The binder covers a mostly helical surface of the serine-protein kinase RsbW from Xanthobacteraceae, where a cluster of acidic side chains lies beside a tyrosine and several leucines.

Target sequence: MGDGPLTDLELDIRLTNDLSQLEPLIGRLESFIEQADIPPTPAYRLELAVDEFFNNAVDHGYPDGRTGDIGVHIRRTGDRLELTFSDDGDAFDPFAAPAPNLTGTVEERPIGGLGVHLVRTLCDSFAYRREGGRNVLTLGFKLTA

Starting minibinder, 64 residues: MRRRRRRRRLRRRFWPLAQRFIERNARNSRQRRRYERRAPLALGLALAEGRGLEEAWRLFLIAA

Predicted complex (target, then binder):
Amino acid sequence: MGDGPLTDLELDIRLTNDLSQLEPLIGRLESFIEQADIPPTPAYRLELAVDEFFNNAVDHGYPDGRTGDIGVHIRRTGDRLELTFSDDGDAFDPFAAPAPNLTGTVEERPIGGLGVHLVRTLCDSFAYRREGGRNVLTLGFKLTA
Amino acid sequence: MRRRRRRRRLRRRFWPLAQRFIERNARNSRQRRRYERRAPLALGLALAEGRGLEEAWRLFLIAA
């Protein structure tokens, strides 16, 4: 057990596309948040991002019903946090859709586009790429102001 | 304290909206649990940022 700085703490998890894994994933994430001393604001942002993108992969990535492989990697380096979310589902860019309507009902909300609003609200940077049969989403968070 | 009073007021305004949304929009127990998990996260983030009802609601709807 080291007494070294927590600024380089890392979480690396591989999951299937099974919704029952979300609660354990959030539990592991909450332990990481505590160990890495992540302040409340970026902690909420991180939890929202993980919840959103895990559900997106389950909902849209595997329409043929195959078992999927989902990767969640989080690294704190100094005052920066990087989340890499990957899945081997069908290609899906979560940032390519119109802004949601925040008035009235949302039963007819278009699929997609929520990633743009999430990024604008939650992240300092983002990138999506399709690589080797995987969707790879990288989100950056500053832990200060 | 102003922060506690503001937090209590925001929660009181937010929860009925979220519950009505969930009752009208959840098609099954999975979707209901998703909304129920996201509602406190959206509210918590808005409060942590010193933001109001519109931001809490926007964050909740983004996740819905």

All structures and effects of changes here are computed, not measured. Residues belong to the binder unless marked as the target's.

## Trial 1: Positions 48 and 62

Is A48S with I62M deleterious to binding?

Prediction: No, it is advantageous, and this design becomes the current lead. On helix 2, S48 keeps alanine's contacts with target T41 and Y44 and adds hydrogen bonding to target T41. On helix 3, the longer M62 reaches target H117 as well as L118. Either change could explain the gain.

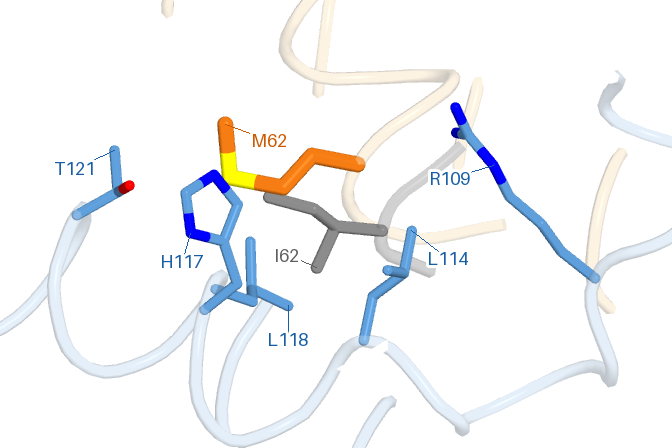
I62M near target H117 and L118, with the old side chain gray, the new one orange and target residues blue. Only one of the repeated predictions is pictured each time, with dashes for its possible hydrogen bonds; some don't hold up in repeat predictions, and the text doesn't count them.

## Trial 2: Positions 21 and 45

Do F21R and L45F help or harm binding?

Prediction: They harm it greatly. L45 rests against target T41, Y44 and R45, while F21, on helix 1, has no stable target contact. The variant cannot be placed reliably. Phenylalanine may crowd the site, or losing F21 may disturb the fold.

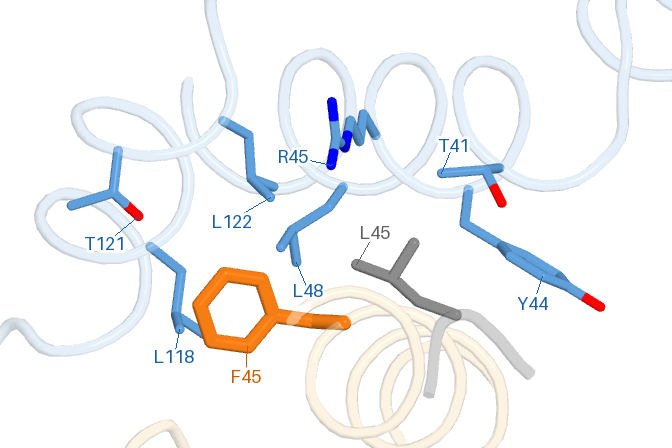
L45F beside target T41, Y44 and R45.

## Trial 3: Positions 34 and 38

Could R34Y with R38E boost affinity?

Prediction: No, it likely reduces binding sharply. Both helix 2 arginines form salt bridges, R34 with target E52 and D59, and R38 with target D51 and E52. No dependable arrangement emerges without them, plausibly because an acid now faces an acidic patch.

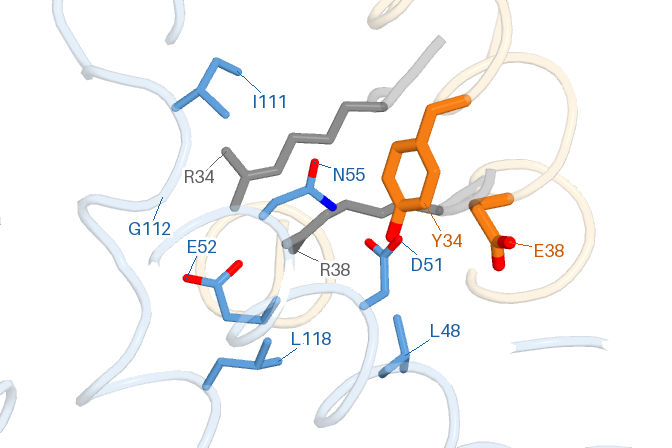
R34Y and R38E, laid onto the earlier pose, near target D51, E52 and N55.

## Trial 4: Positions 30 and 31

Are R30E and Q31M deleterious to binding?

Prediction: No, they are roughly neutral, and the current lead stays. Early in helix 2, E30 still touches target L19 but loses arginine's salt bridge to target D59. Position 31 has no lasting contact either way. R34 trades its bridge to target E52 for a hydrogen bond to target N55, so neither lost bridge seems essential here.

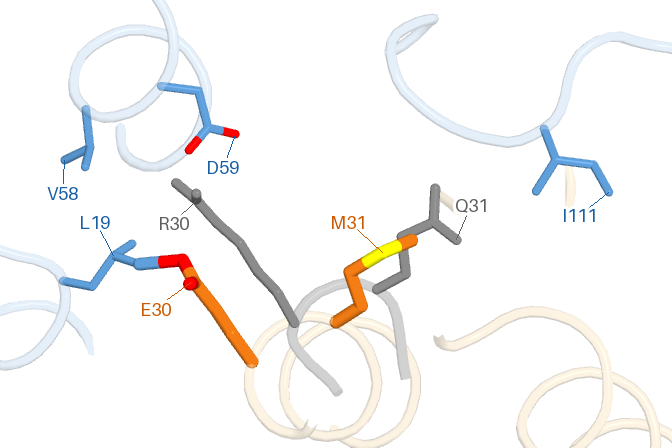
R30E and Q31M near target L19 and D59.

## Trial 5: Positions 34 and 41

Put plainly, do R34N and L41R help or harm?

Prediction: They harm binding badly, leaving the binder's placement uncertain. Asparagine cannot form R34's salt bridges, and arginine puts a charge where L41, in mid-helix 2, nestles against target Y44, E47 and L48. Either loss could be responsible.

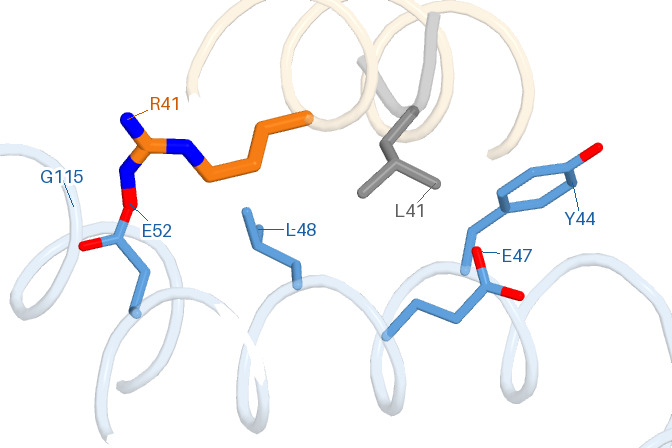
L41R beside target Y44, E47 and L48.

## Trial 6: Positions 37 and 38

Could R37M with R38M strengthen binding?

Prediction: No, it likely weakens it. M37 keeps the contact with target L22 but loses the salt bridge to target D51. M38 lies against target L48 and D51 instead of bridging to the acids. Although R34 picks up target D51, removing both charges may cost too much.

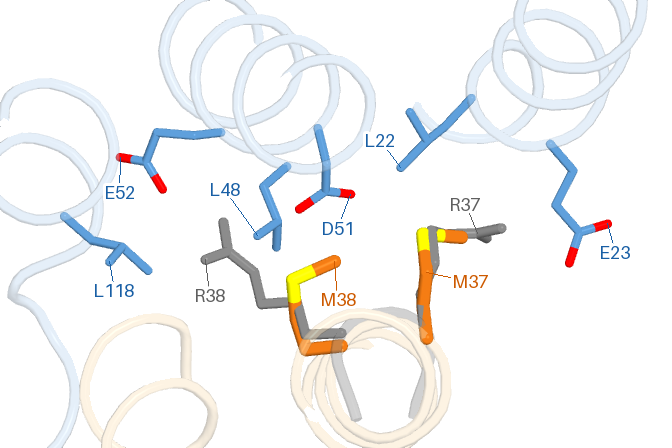
R37M and R38M near target L22, L48, D51 and E52.

## Trial 7: Positions 21 and 48

Is F21Y with S48N deleterious to binding?

Prediction: Yes, strongly. N48 still meets target Y44 but loses serine's packing and hydrogen bonds with target T41, perhaps because the larger amide fits poorly. Neither ring at position 21 holds a target contact, though an effect on the fold remains possible.

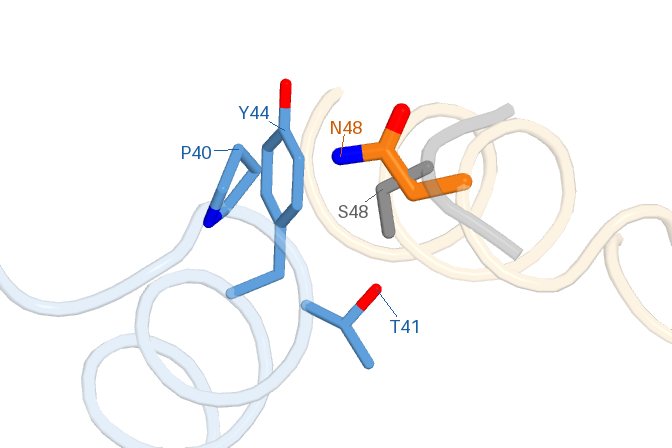
S48N beside target P40, T41 and Y44.

## Trial 8: Positions 25 and 38

Do N25H and R38L help or harm binding?

Prediction: They help greatly, and both join the current lead. On helix 1, H25 grazes target I111, where asparagine had no stable contact. L38 gives up the bridges to target D51 and E52 and simply leans on that aspartate. Meanwhile R34 bridges to target D51, R30 hydrogen-bonds to target N55, and L45 reaches target L122.

Removing one crowded arginine may let its neighbours settle. Yet those same gains appear in trial 6, so the difference may lie in keeping R37, in leucine's shape, or in H25.

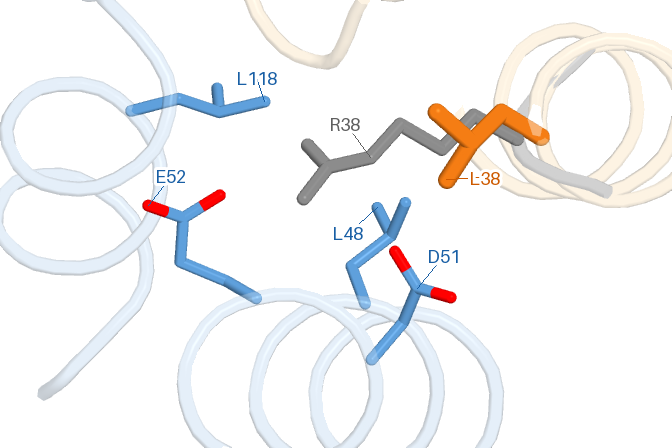
R38L near target L48, D51 and E52.

## Trial 9: Positions 34 and 37

Could R34K with R37E boost affinity?

Prediction: No, binding likely falls steeply, and no trustworthy pose is found. In the current lead, both arginines pair with target D51, and R37 also lies along target L22 and I26. Glutamate probably repels the aspartate, while lysine may not reproduce R34's reach across target D51 and E52.

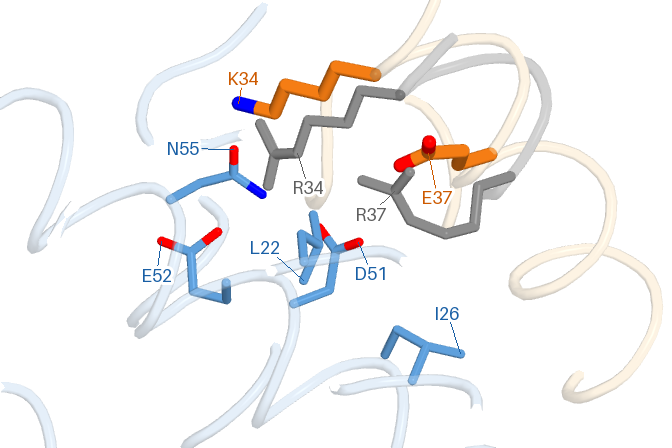
R34K and R37E near target L22, I26, D51 and E52.

## Trial 10: Positions 37 and 48

Are R37H and S48Q deleterious to binding?

Prediction: Yes, they are. H37 retains target I26 but loses target L22 and the bridge to D51. Q48 keeps target P40 and Y44 but loses target T41, echoing N48. R30 also loses its polar contacts. Histidine may be too short and weakly charged, and glutamine too long.

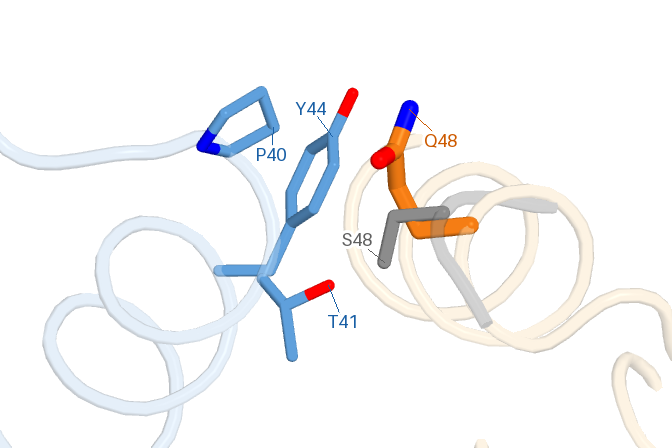
S48Q beside target P40, T41 and Y44.

## Trial 11: Positions 34 and 63

Does R34N with A63V help or harm binding?

Prediction: It harms. N34 only brushes target N55, and the bridges to target D51 and E52 vanish. On helix 3, V63 meets target L48 more fully than alanine does, but that apparently cannot repay the lost charge pairing.

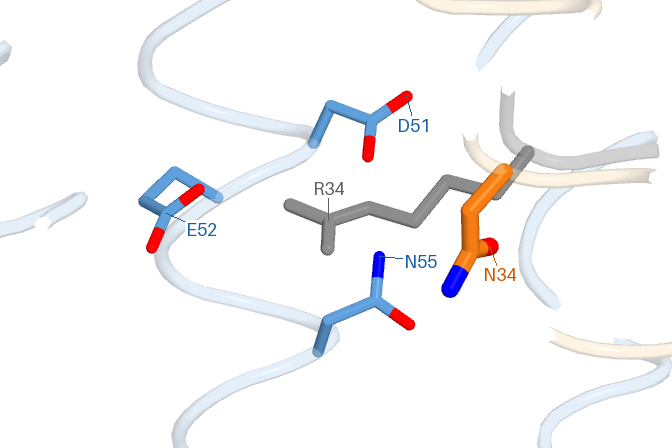
R34N near target D51, E52 and N55.

## Trial 12: Positions 62 and 64

Could M62T with A64T tighten binding?

Prediction: No, it likely loosens it considerably. M62 spans target L114, H117 and L118, with a backbone hydrogen bond to target G115. T62 keeps only target L118, and the terminal T64 loses alanine's faint touch on target G112. A short, branched residue at 62 probably covers this patch poorly.

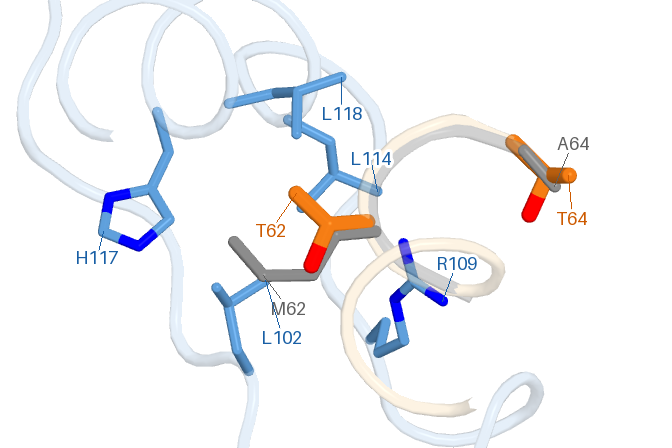
M62T and A64T near target L114, H117 and L118.

## Trial 13: Positions 30 and 37

Is R30S with R37W deleterious to binding?

Prediction: Yes, severely. S30 keeps target L19 but loses the polar links to target N55 and D59. W37 spreads beyond target L22 and I26 onto L29 and E47, yet cannot form a salt bridge with target D51. Broader packing seems a poor substitute for matched charges.

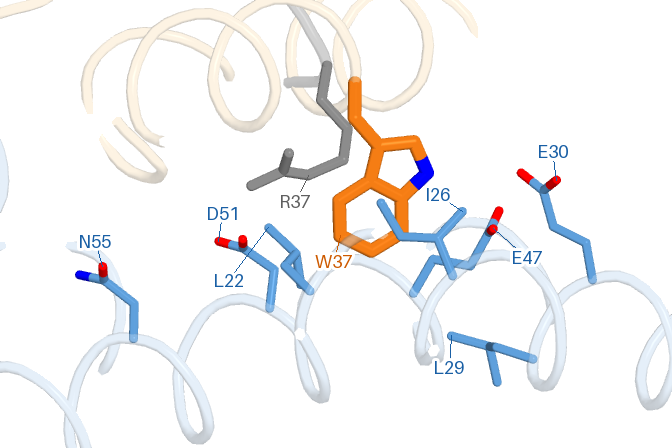
R37W among target L22, I26, L29, E47 and D51.

## Trial 14: Positions 22 and 33

Do I22R and R33E help or harm binding?

Prediction: They harm it greatly. Neither position, on helices 1 and 2 respectively, holds a target contact before or after, so direct contacts do not explain this. L45 loses target L122 and M62 its bond to target G115, suggesting an indirect effect.

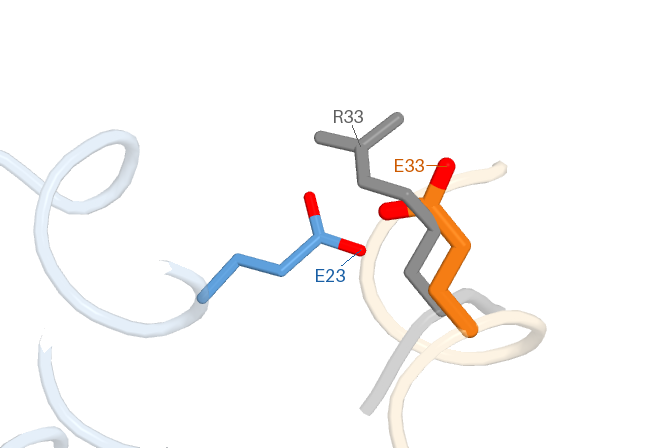
R33E near target E23.

## Trial 15: Positions 28 and 36

Could N28T with E36P boost affinity?

Prediction: No, it likely reduces binding sharply. Neither loop position 28 nor position 36 steadily touches the target in either design. The binder nevertheless shifts, and R30 leaves target L19 and N55. Proline, lacking a backbone amide hydrogen, may distort helix 2.

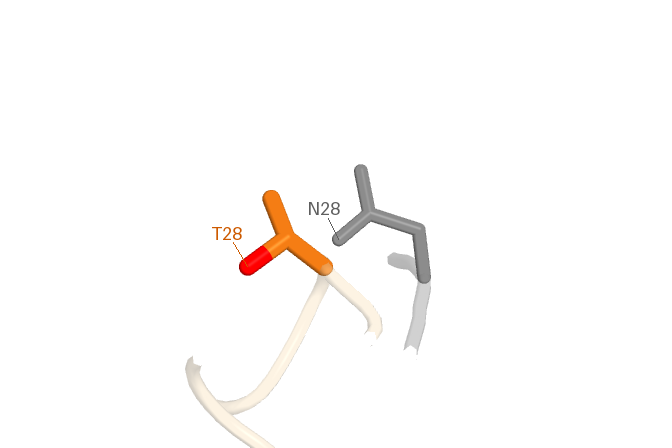
N28T, with the old binder laid onto the new pose and no target residue close enough to draw.

## Trial 16: Positions 34 and 45

Are R34H and L45I deleterious to binding?

Prediction: Yes, highly. H34 merely skims target D51, E52 and N55, without arginine's salt bridges. I45 keeps target Y44 and R45 but loses target T41 and L122, perhaps because it branches nearer the backbone. Both changes may contribute.

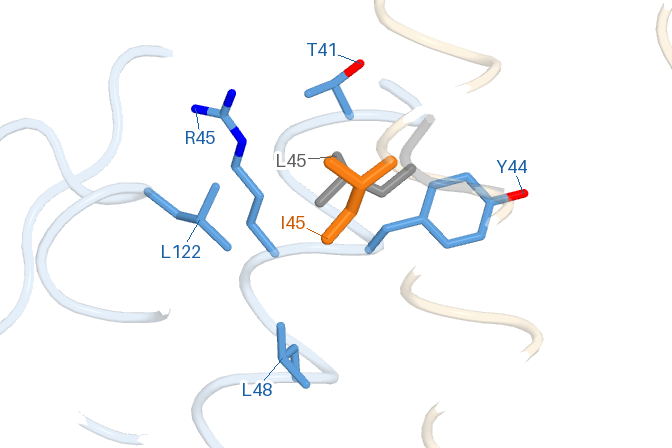
L45I near target T41, Y44, R45 and L122.

## What this target wants

The best design comes from trial 8. It carries N25H, R38L, A48S and I62M, has a confidently modelled interface, and is predicted to bind far better than the start.

Final sequence: MRRRRRRRRLRRRFWPLAQRFIERHARNSRQRRRYERLAPLALGLALSEGRGLEEAWRLFLMAA

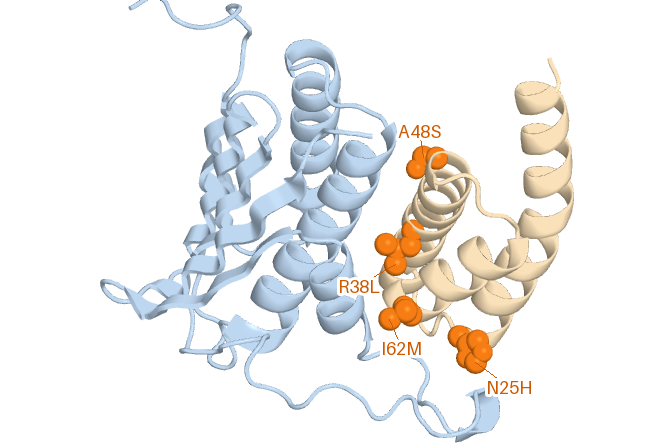
The final complex, with the target pale blue, the binder pale orange and side chains that differ from the start as orange spheres.

The predictions favor an unbroken helix 2 with arginines at 34 and 37 facing the acidic patch around target D51, and leucine beside them at 38. R30's charge appears more negotiable. They also favor leucines at 41 and 45 against target Y44, a small hydrogen-bonding serine at 48 for target T41, and a long, flexible methionine at 62 across target L114, H117 and L118.

They disfavor replacing R34 or R37, putting acids opposite target D51, charging position 41, reshaping L45, enlarging S48, shortening M62 or placing proline in helix 2. Even positions away from the interface, such as 22 and 33, call for care. Because the changes come in pairs, each single-position preference remains an inference.